The surface covered by the nanobody, on an HD domain-containing protein from Bacteroidota, comprised an exposed loop with its flanking helices and a neighbouring, largely hydrophobic helical patch.

Target sequence: MSFRKLKVFIIQKLQSEIPQTLSYHGVHHTLEVLEVCNQYIKRLKIAKREAELLRTAALLHDTGFIWTYTKHEERGVSFAREILPDWGFHENEIDRISKMILATRIPQKPQNLLEEILCDADLDYLGTNRFYTIGSTLYRELLTFKLIDNEDSWDKIQINFLSHHRYHTKYGKKYREPQKRHNLETIFRRKGFQKEDIESDL

Starting binder sequence: EVQLVESGGGLVQPGGSLTLSCAASGSNISYFEMAWYRQAPGKKRELVAGIDASRGTEYADSVKGRFTISRDNAKNSVYLQMNSLRAEDTAVYYCAVDIDILGRTYHWGQGTLVTVSS

Here is the predicted structure of the unmutated complex.
Amino acid sequence: MSFRKLKVFIIQKLQSEIPQTLSYHGVHHTLEVLEVCNQYIKRLKIAKREAELLRTAALLHDTGFIWTYTKHEERGVSFAREILPDWGFHENEIDRISKMILATRIPQKPQNLLEEILCDADLDYLGTNRFYTIGSTLYRELLTFKLIDNEDSWDKIQINFLSHHRYHTKYGKKYREPQKRHNLETIFRRKGFQKEDIESDL
Amino acid sequence: EVQLVESGGGLVQPGGSLTLSCAASGSNISYFEMAWYRQAPGKKRELVAGIDASRGTEYADSVKGRFTISRDNAKNSVYLQMNSLRAEDTAVYYCAVDIDILGRTYHWGQGTLVTVSS
Repeated sequence: MSFRKLKVFIIQKLQSEIPQTLSYHGVHHTLEVLEVCNQYIKRLKIAKREAELLRTAALLHDTGFIWTYTKHEERGVSFAREILPDWGFHENEIDRISKMILATRIPQKPQNLLEEILCDADLDYLGTNRFYTIGSTLYRELLTFKLIDNEDSWDKIQINFLSHHRYHTKYGKKYREPQKRHNLETIFRRKGFQKEDIESDL
Repeated sequence: EVQLVESGGGLVQPGGSLTLSCAASGSNISYFEMAWYRQAPGKKRELVAGIDASRGTEYADSVKGRFTISRDNAKNSVYLQMNSLRAEDTAVYYCAVDIDILGRTYHWGQGTLVTVSS
């Protein structure tokens, strides 16, 4: 079975079926996560079959958004279990892919290296200079669904999340945490929020 | 911002029934998990019933068999049918939507009081 053929199938499904209102959770996000996973695979010299499991999990991790916003990870696992037998994956491999998809659920609690890589890839942008550009697409998505009403509420959510999020891989800890910390500090300075203000709201 | 408005609370005798309604506006709730929570004075808010986007349901053990959650996505509404009410069911009942913004995050209605008393 060809990963290239699986990728074409899934990307076409996302393009045709994922709601257009998802400015962050669109097909572009899946492609970016897959690309980051490929960088980790090369960097860490991940074995061929393990790399295929990771790439497949990355490709499928957000398919649940076709059907649901809430618990999209579980819905995506249901879809993965439905289709992956026809693509040559054994039951134990489907179980591993499913656990990787579930591990992306926030708060992320990955249990092994492949799960850590997918979790870090899923949130790679937090520790890059693209933080605001990509984060703004999630802000717009939430505004479209009327789930938040202003930028101050969004900033409080981001500050709380960034304060508790930690990258899992050695690479993420070394090369993403410093920029993530800088991005968090920039939100504090721009908006005048205090750490105590955010923690007291929780 | 999504608005959740509960109704149908009131005073009822033990063994009686009530139907709570939650009307949502501002957002289409069909993509989200909805829930009813309740809070008695001096206690923390607890889950009563939940219903996911595929109409799968869950219930707290204390209400299983007596309460039924349902949703009508065309009316953008969620319901809680409460039968065989007991004094310990007395609480303010809250409708909630699970927004799942960077983790599990609930958006809450204002609440409706249910009093079960002789």

Residues were numbered sequentially along each chain, not by an antibody scheme. At the start, the binder's CDR1 lay along target loop T68 to K71, while CDR3 reached the patch around target L142 and W154. Each variant was made from, and compared with, the working design, meaning the best up to that point. Structures and binding outcomes alike were in silico predictions from a model of the interface, not measurements.

Variant 1 made the change L102P in CDR3, where the leucine had rested against target L138, W154, I157 and F161. The predicted outcome for engagement of the target was a loss, and the starting design was retained. The variant could not be placed reliably on the target. Proline probably offered too little side chain for this patch, and may also have distorted the loop.

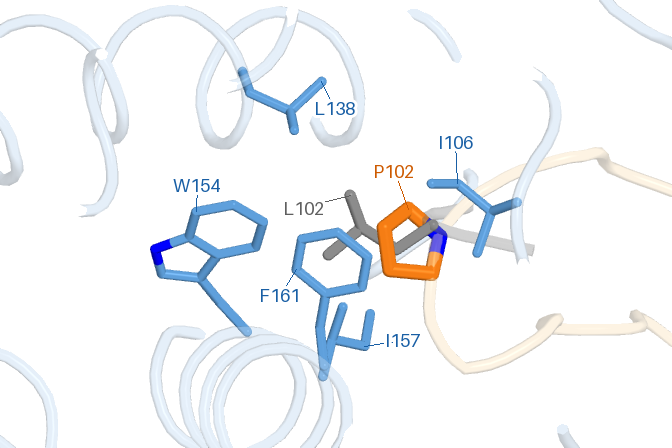
L102P beside target L138, W154, I157 and F161, with the old side chain in gray, the new one in orange and target residues in blue. The close-ups each come from a single predicted structure, whose polar contacts are dashed; only those that persist from model to model count as bonds in the text.

Variant 2 carried S27V+A53E. Binder S27 had hydrogen-bonded to the backbone of target F145, and A53 had grazed target T68. The main finding was a weaker predicted interaction, and the pair was dropped. No dependable binding geometry emerged. Removal of the serine hydroxyl or crowding by the glutamate could have been responsible.

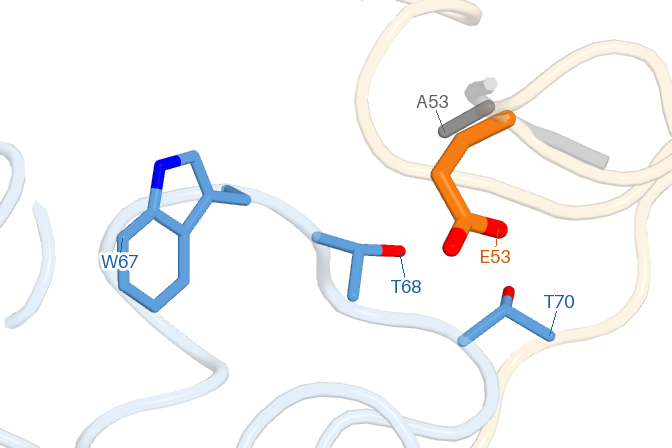
A53E near target W67, T68 and T70.

In variant 3 the binder was altered by Y31M+D98E. Y31 had touched target P19, W67 and T68, with its backbone hydrogen-bonded to T68, Y69 and T70; binder D98 had contacted target T70 and bonded to it through its own backbone. The modelled grip tightened, and this became the working design. M31 kept the backbone bonds but lacked the W67 contact in this model, while E98 repeated the aspartate's contacts. Flexible methionine may have fitted the loop more comfortably, although neither change was isolated.

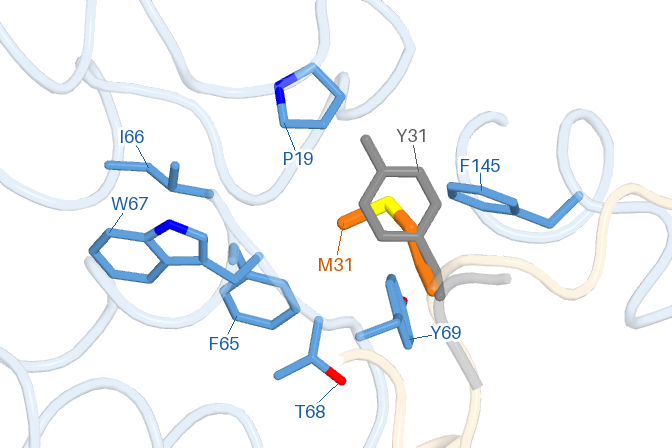
Y31M among target P19, W67, T68 and Y69.

Variant 4 introduced I101V, shortening a CDR3 side chain that had met target L142, L147 and I157. The outcome for computed engagement was essentially no change, so isoleucine stayed. V101 reached only L142, which suggested that the other contacts contributed little.

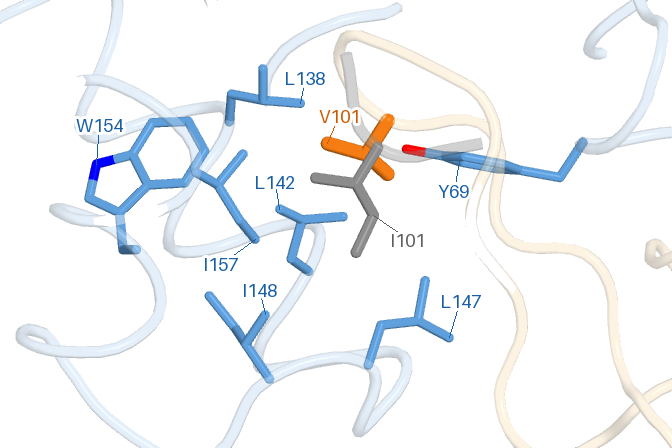
I101V beside target L142, L147 and I157.

Variant 5 made the change S54E in CDR2, where serine had had no consistent partner on the target. This change strengthened the predicted interaction and was carried forward. E54 lay against target W67 and R75 and formed a salt bridge with the arginine. Glutamate apparently supplied both the length to reach this site and a charge to complement it.

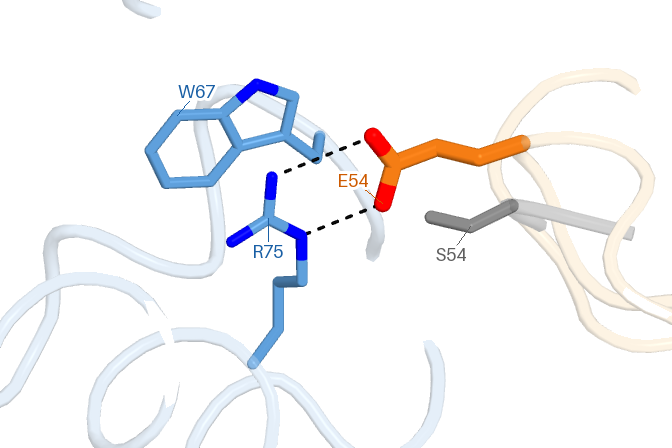
S54E beside target W67 and R75.

In variant 6 the binder received A53M+L102I. A53 had sat against target T68, and L102 against target L138, W154, I157 and F161. The modelled grip loosened greatly, and neither change was kept. With no trustworthy placement, the cause remained open: methionine may have been too large beside T68, or isoleucine, which branches closer to the backbone than leucine, may have fitted the patch poorly.

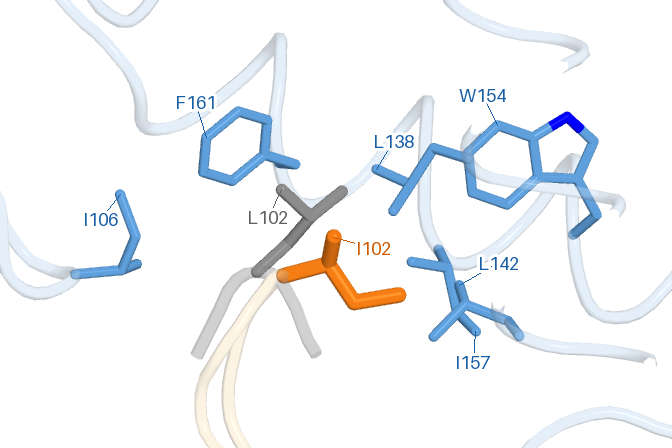
L102I among target L138, W154, I157 and F161.

Variant 7 combined M31F+A53H. In the working design, M31 had touched target W67 and T68 and made backbone hydrogen bonds to T68 and Y69, while binder A53 had also met T68. The result for predicted engagement was a large loss, and the variant was discarded. F31 added contacts with target P19, Y69 and F145, and H53 touched target W67 and hydrogen-bonded to T68. However, binder E54 no longer rested on target W67 and R75, so the larger rings may have displaced a more useful interaction.

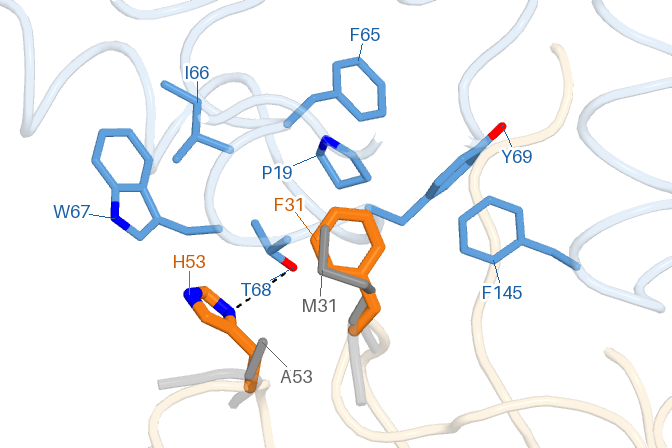
M31F+A53H near target P19, W67, T68, Y69 and F145.

Variant 8 carried M31W+I101Q, replacing the methionine beside target W67 and T68 and the isoleucine against target L142, L147 and I157. Together, the changes weakened the computed interaction and were set aside. W31 spread onto target P19, L22, F65, Y69 and F145 and bonded to the W67 backbone. Q101 turned toward target H25 and Y69, hydrogen-bonding to H25, and binder E33 and D100 gained contacts with the target loop. Withdrawal from the hydrophobic patch, or the bulk of tryptophan, may have outweighed these additions.

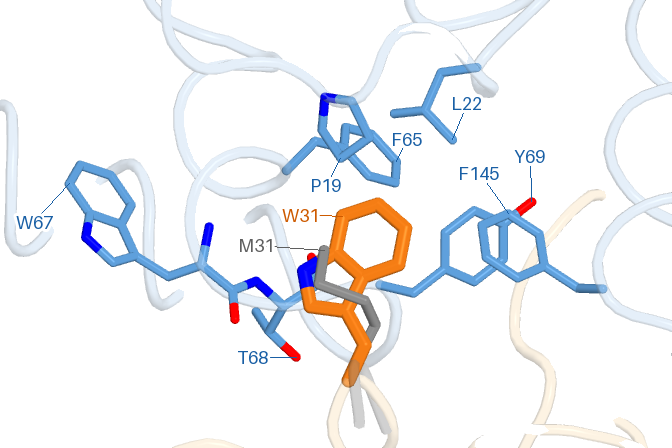
M31W among target P19, L22, F65, W67 and F145.

In variant 9 the binder was altered by I29L+D52G, at CDR1 and CDR2 positions that had made no persistent contact with the target. Its predicted grip was thereby tightened, and both changes entered the working design. Neither new residue engaged the target steadily, and binder E1 lost a backbone hydrogen bond to target D149. The contacts did not explain the gain; an effect on loop shape was one possibility.

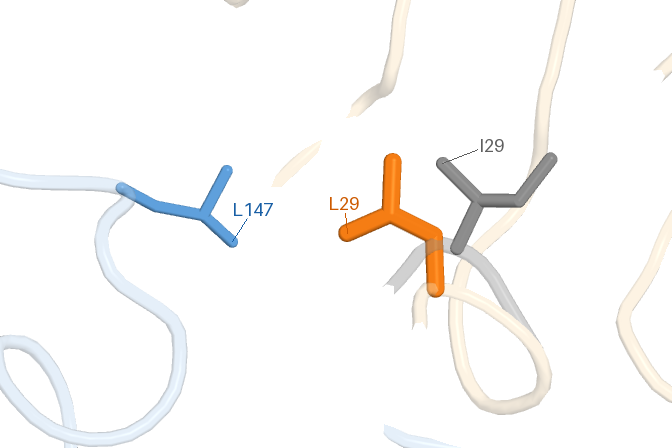
I29L with target L147.

Variant 10 joined I101V+R104P in CDR3. I101 had touched target L142 and I157, and R104 had lain near the similarly charged target K71. Modelled engagement came out about the same, and the working design stood. V101 kept both hydrophobic contacts this time, and P104 brushed target I106. Removing the like-charge pairing brought no evident benefit.

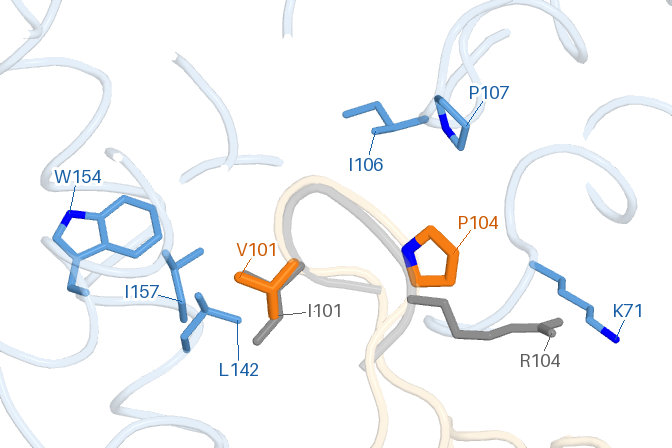
I101V+R104P near target K71, I106, L142 and I157.

Variant 11 exchanged acidic residues through E33D+D100E. E33 had formed a salt bridge with target K71 and held T70 by contact and a backbone hydrogen bond; binder D100 had sat near the negative charge of target E73. The exchange left the predicted interaction much as it was and was not adopted. D33 preserved the glutamate's contacts, while E100 gained contact with target T70 and a bond to the K71 backbone but remained near E73. Conserving both charges probably made the differences in length tolerable.

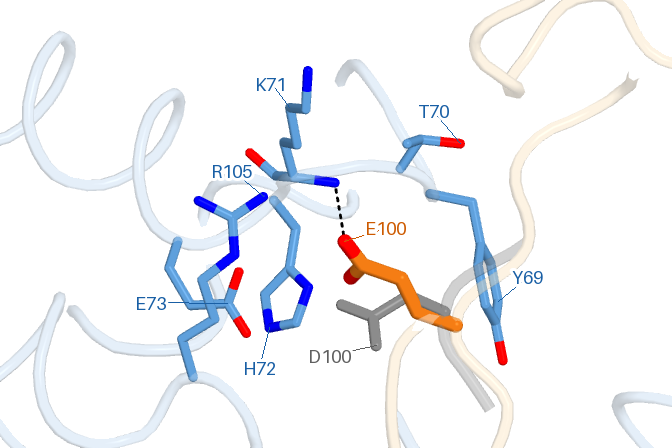
D100E beside target T70, K71 and E73.

In variant 12 the binder received M31Y+E54D. M31 had contacted target P19, W67 and T68, and E54 had met target W67 and paired with R75. The computed grip loosened, and the working design was retained. The restored tyrosine added contacts with target F65, Y69 and F145 and a bond to the F65 backbone, but D54 had no lasting contact with the target. Aspartate seemed too short to reach R75, though tyrosine may have shared in the loss.

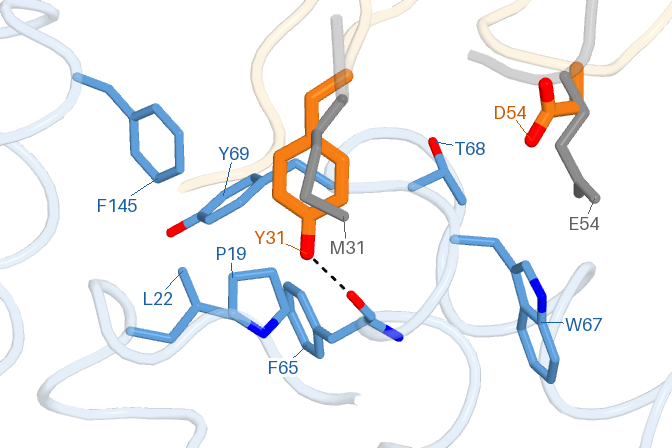
M31Y+E54D with target P19, F65, W67, Y69 and F145.

Variant 13 made the adjacent CDR1 changes M31V+F32Q. M31 had lain along target P19, W67 and T68, and F32 had nestled among target Y69, F145 and L147. The outcome for predicted engagement was a severe loss, and both changes were rejected. The model gave no reliable arrangement of the complex. Polar glutamine was plausibly a poor substitute for a ring in nonpolar surroundings, and branched valine may have disturbed the backbone pairing.

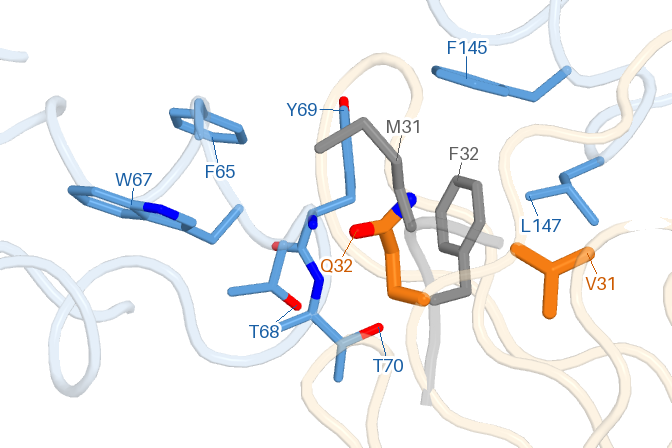
M31V+F32Q laid onto the earlier design's pose, near target W67, T68, Y69, F145 and L147.

Variant 14 carried E54L+L102F. E54 had engaged target W67 and R75, and L102 had occupied the patch formed by target L138, W154, I157 and F161. The pair markedly weakened the modelled interaction and was not kept. Both new residues touched the same neighbours as before, and binder M31 regained a backbone bond with target T70, but the R75 salt bridge was gone. The missing charge, an awkward fit of the larger ring, or both could have accounted for the decline.

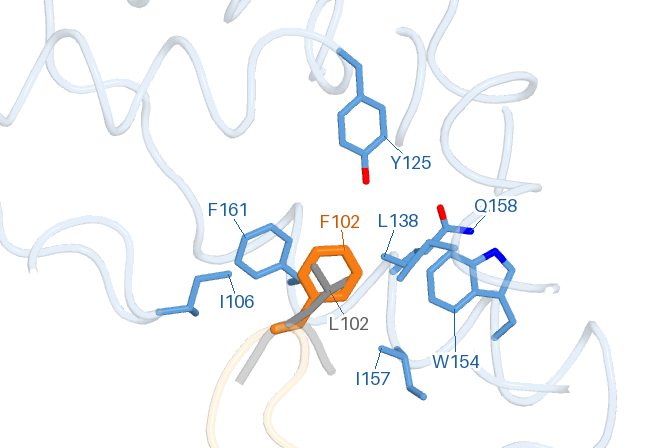
L102F among target L138, W154, I157 and F161.

In variant 15 the binder was altered by I101L+G103P. I101 had rested on target L142 and I157, and G103 had only skimmed target I106. The predicted grip slackened, so the working design was unchanged. L101 moved to target H25 and Y69, and P103 lightly met target N160 and F161. New hydrogen bonds from binder D100 and H107 to the target backbone also suggested a rearranged CDR3, perhaps because proline restricted a bend that glycine had allowed.

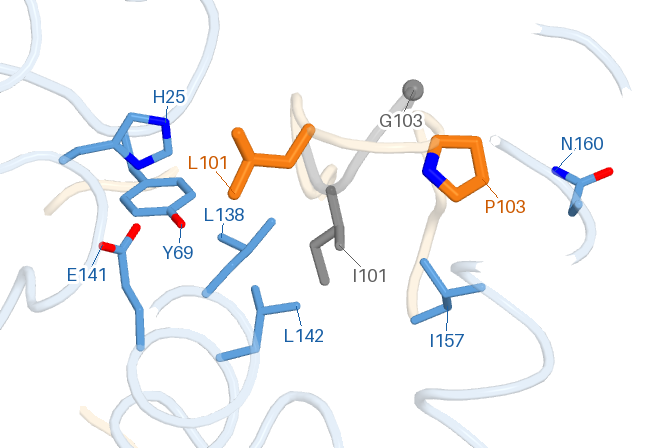
I101L+G103P near target H25, Y69, L142, I157 and N160.

Variant 16 introduced R104P alone, removing the arginine near target K71. The effect on computed engagement was negligible, and arginine was retained. P104 again made only glancing contact with target I106. As in variant 10, any repulsion from K71 appeared to matter little.

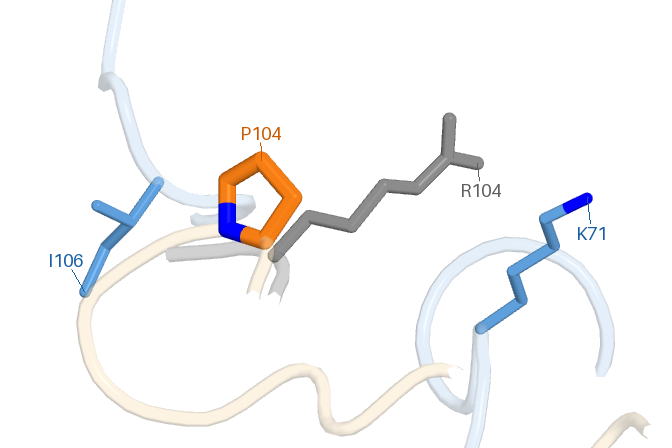
R104P beside target K71 and I106.

Variant 17 combined L29P+I99R. L29 had lacked a regular contact with the target, whereas I99 had leaned on target L147. These changes weakened the predicted interaction and were dropped. P29 still had no steady partner, and R99 still met L147. Binder M31 gained a backbone bond with target T70 and binder D100 a contact with target Y69, but binder S27 lost its bond to target F145. Proline may have shifted CDR1, or a charged side chain may have suited the target leucine poorly.

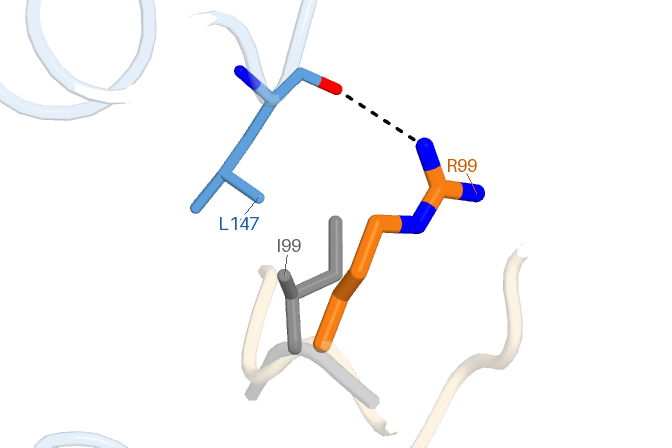
I99R beside target L147.

The best design overall was variant 9, which carried I29L+Y31M+D52G+S54E+D98E. It was predicted to bind far better than the starting design, and its interface was modelled with confidence.

Final binder sequence: EVQLVESGGGLVQPGGSLTLSCAASGSNLSMFEMAWYRQAPGKKRELVAGIGAERGTEYADSVKGRFTISRDNAKNSVYLQMNSLRAEDTAVYYCAVEIDILGRTYHWGQGTLVTVSS

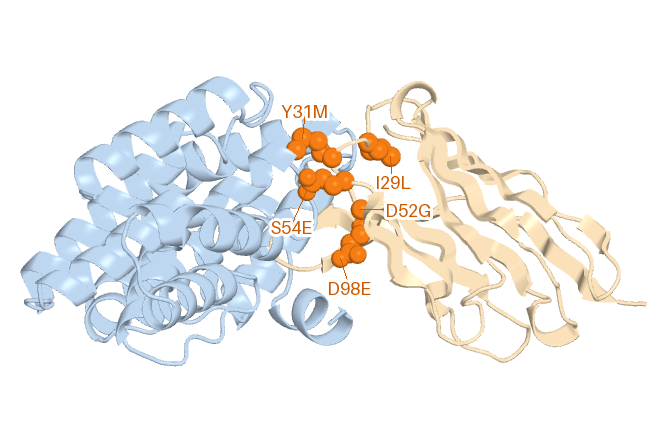
The whole final complex, with the target in pale blue, the binder in pale orange and side chains that differ from the start as orange spheres.

Taken together, the predictions favored a binder that held target loop T68 to T70 through backbone hydrogen bonds from positions 31, 33 and 98, and covered the adjoining surface with nonpolar side chains. These were F32 among target Y69, F145 and L147, I99 on target L147, isoleucine or valine at 101 on target L142, and L102 against target L138, W154, I157 and F161. Glutamate at binder position 54, long enough to pair with target R75, was the only improvement traced to a single change, while either acid at 33 paired with target K71. Methionine at 31, glutamate at 98, leucine at 29 and glycine at 52 were favored only as members of pairs. Binder position 100 tolerated glutamate, and 104 tolerated proline.

The predictions disfavored proline at binder position 102. On the less direct evidence of paired changes, they also argued against isoleucine or phenylalanine there, residues larger than alanine at 53, aromatic rings or valine at 31, polar or charged residues at 32, 99 and 101, leucine at 101, aspartate or leucine at 54, and proline at 29 or 103. Added contacts often accompanied weaker predicted binding, and the favored course was to preserve the hydrophobic fit of CDR1 and CDR3 together with the salt bridge to target R75.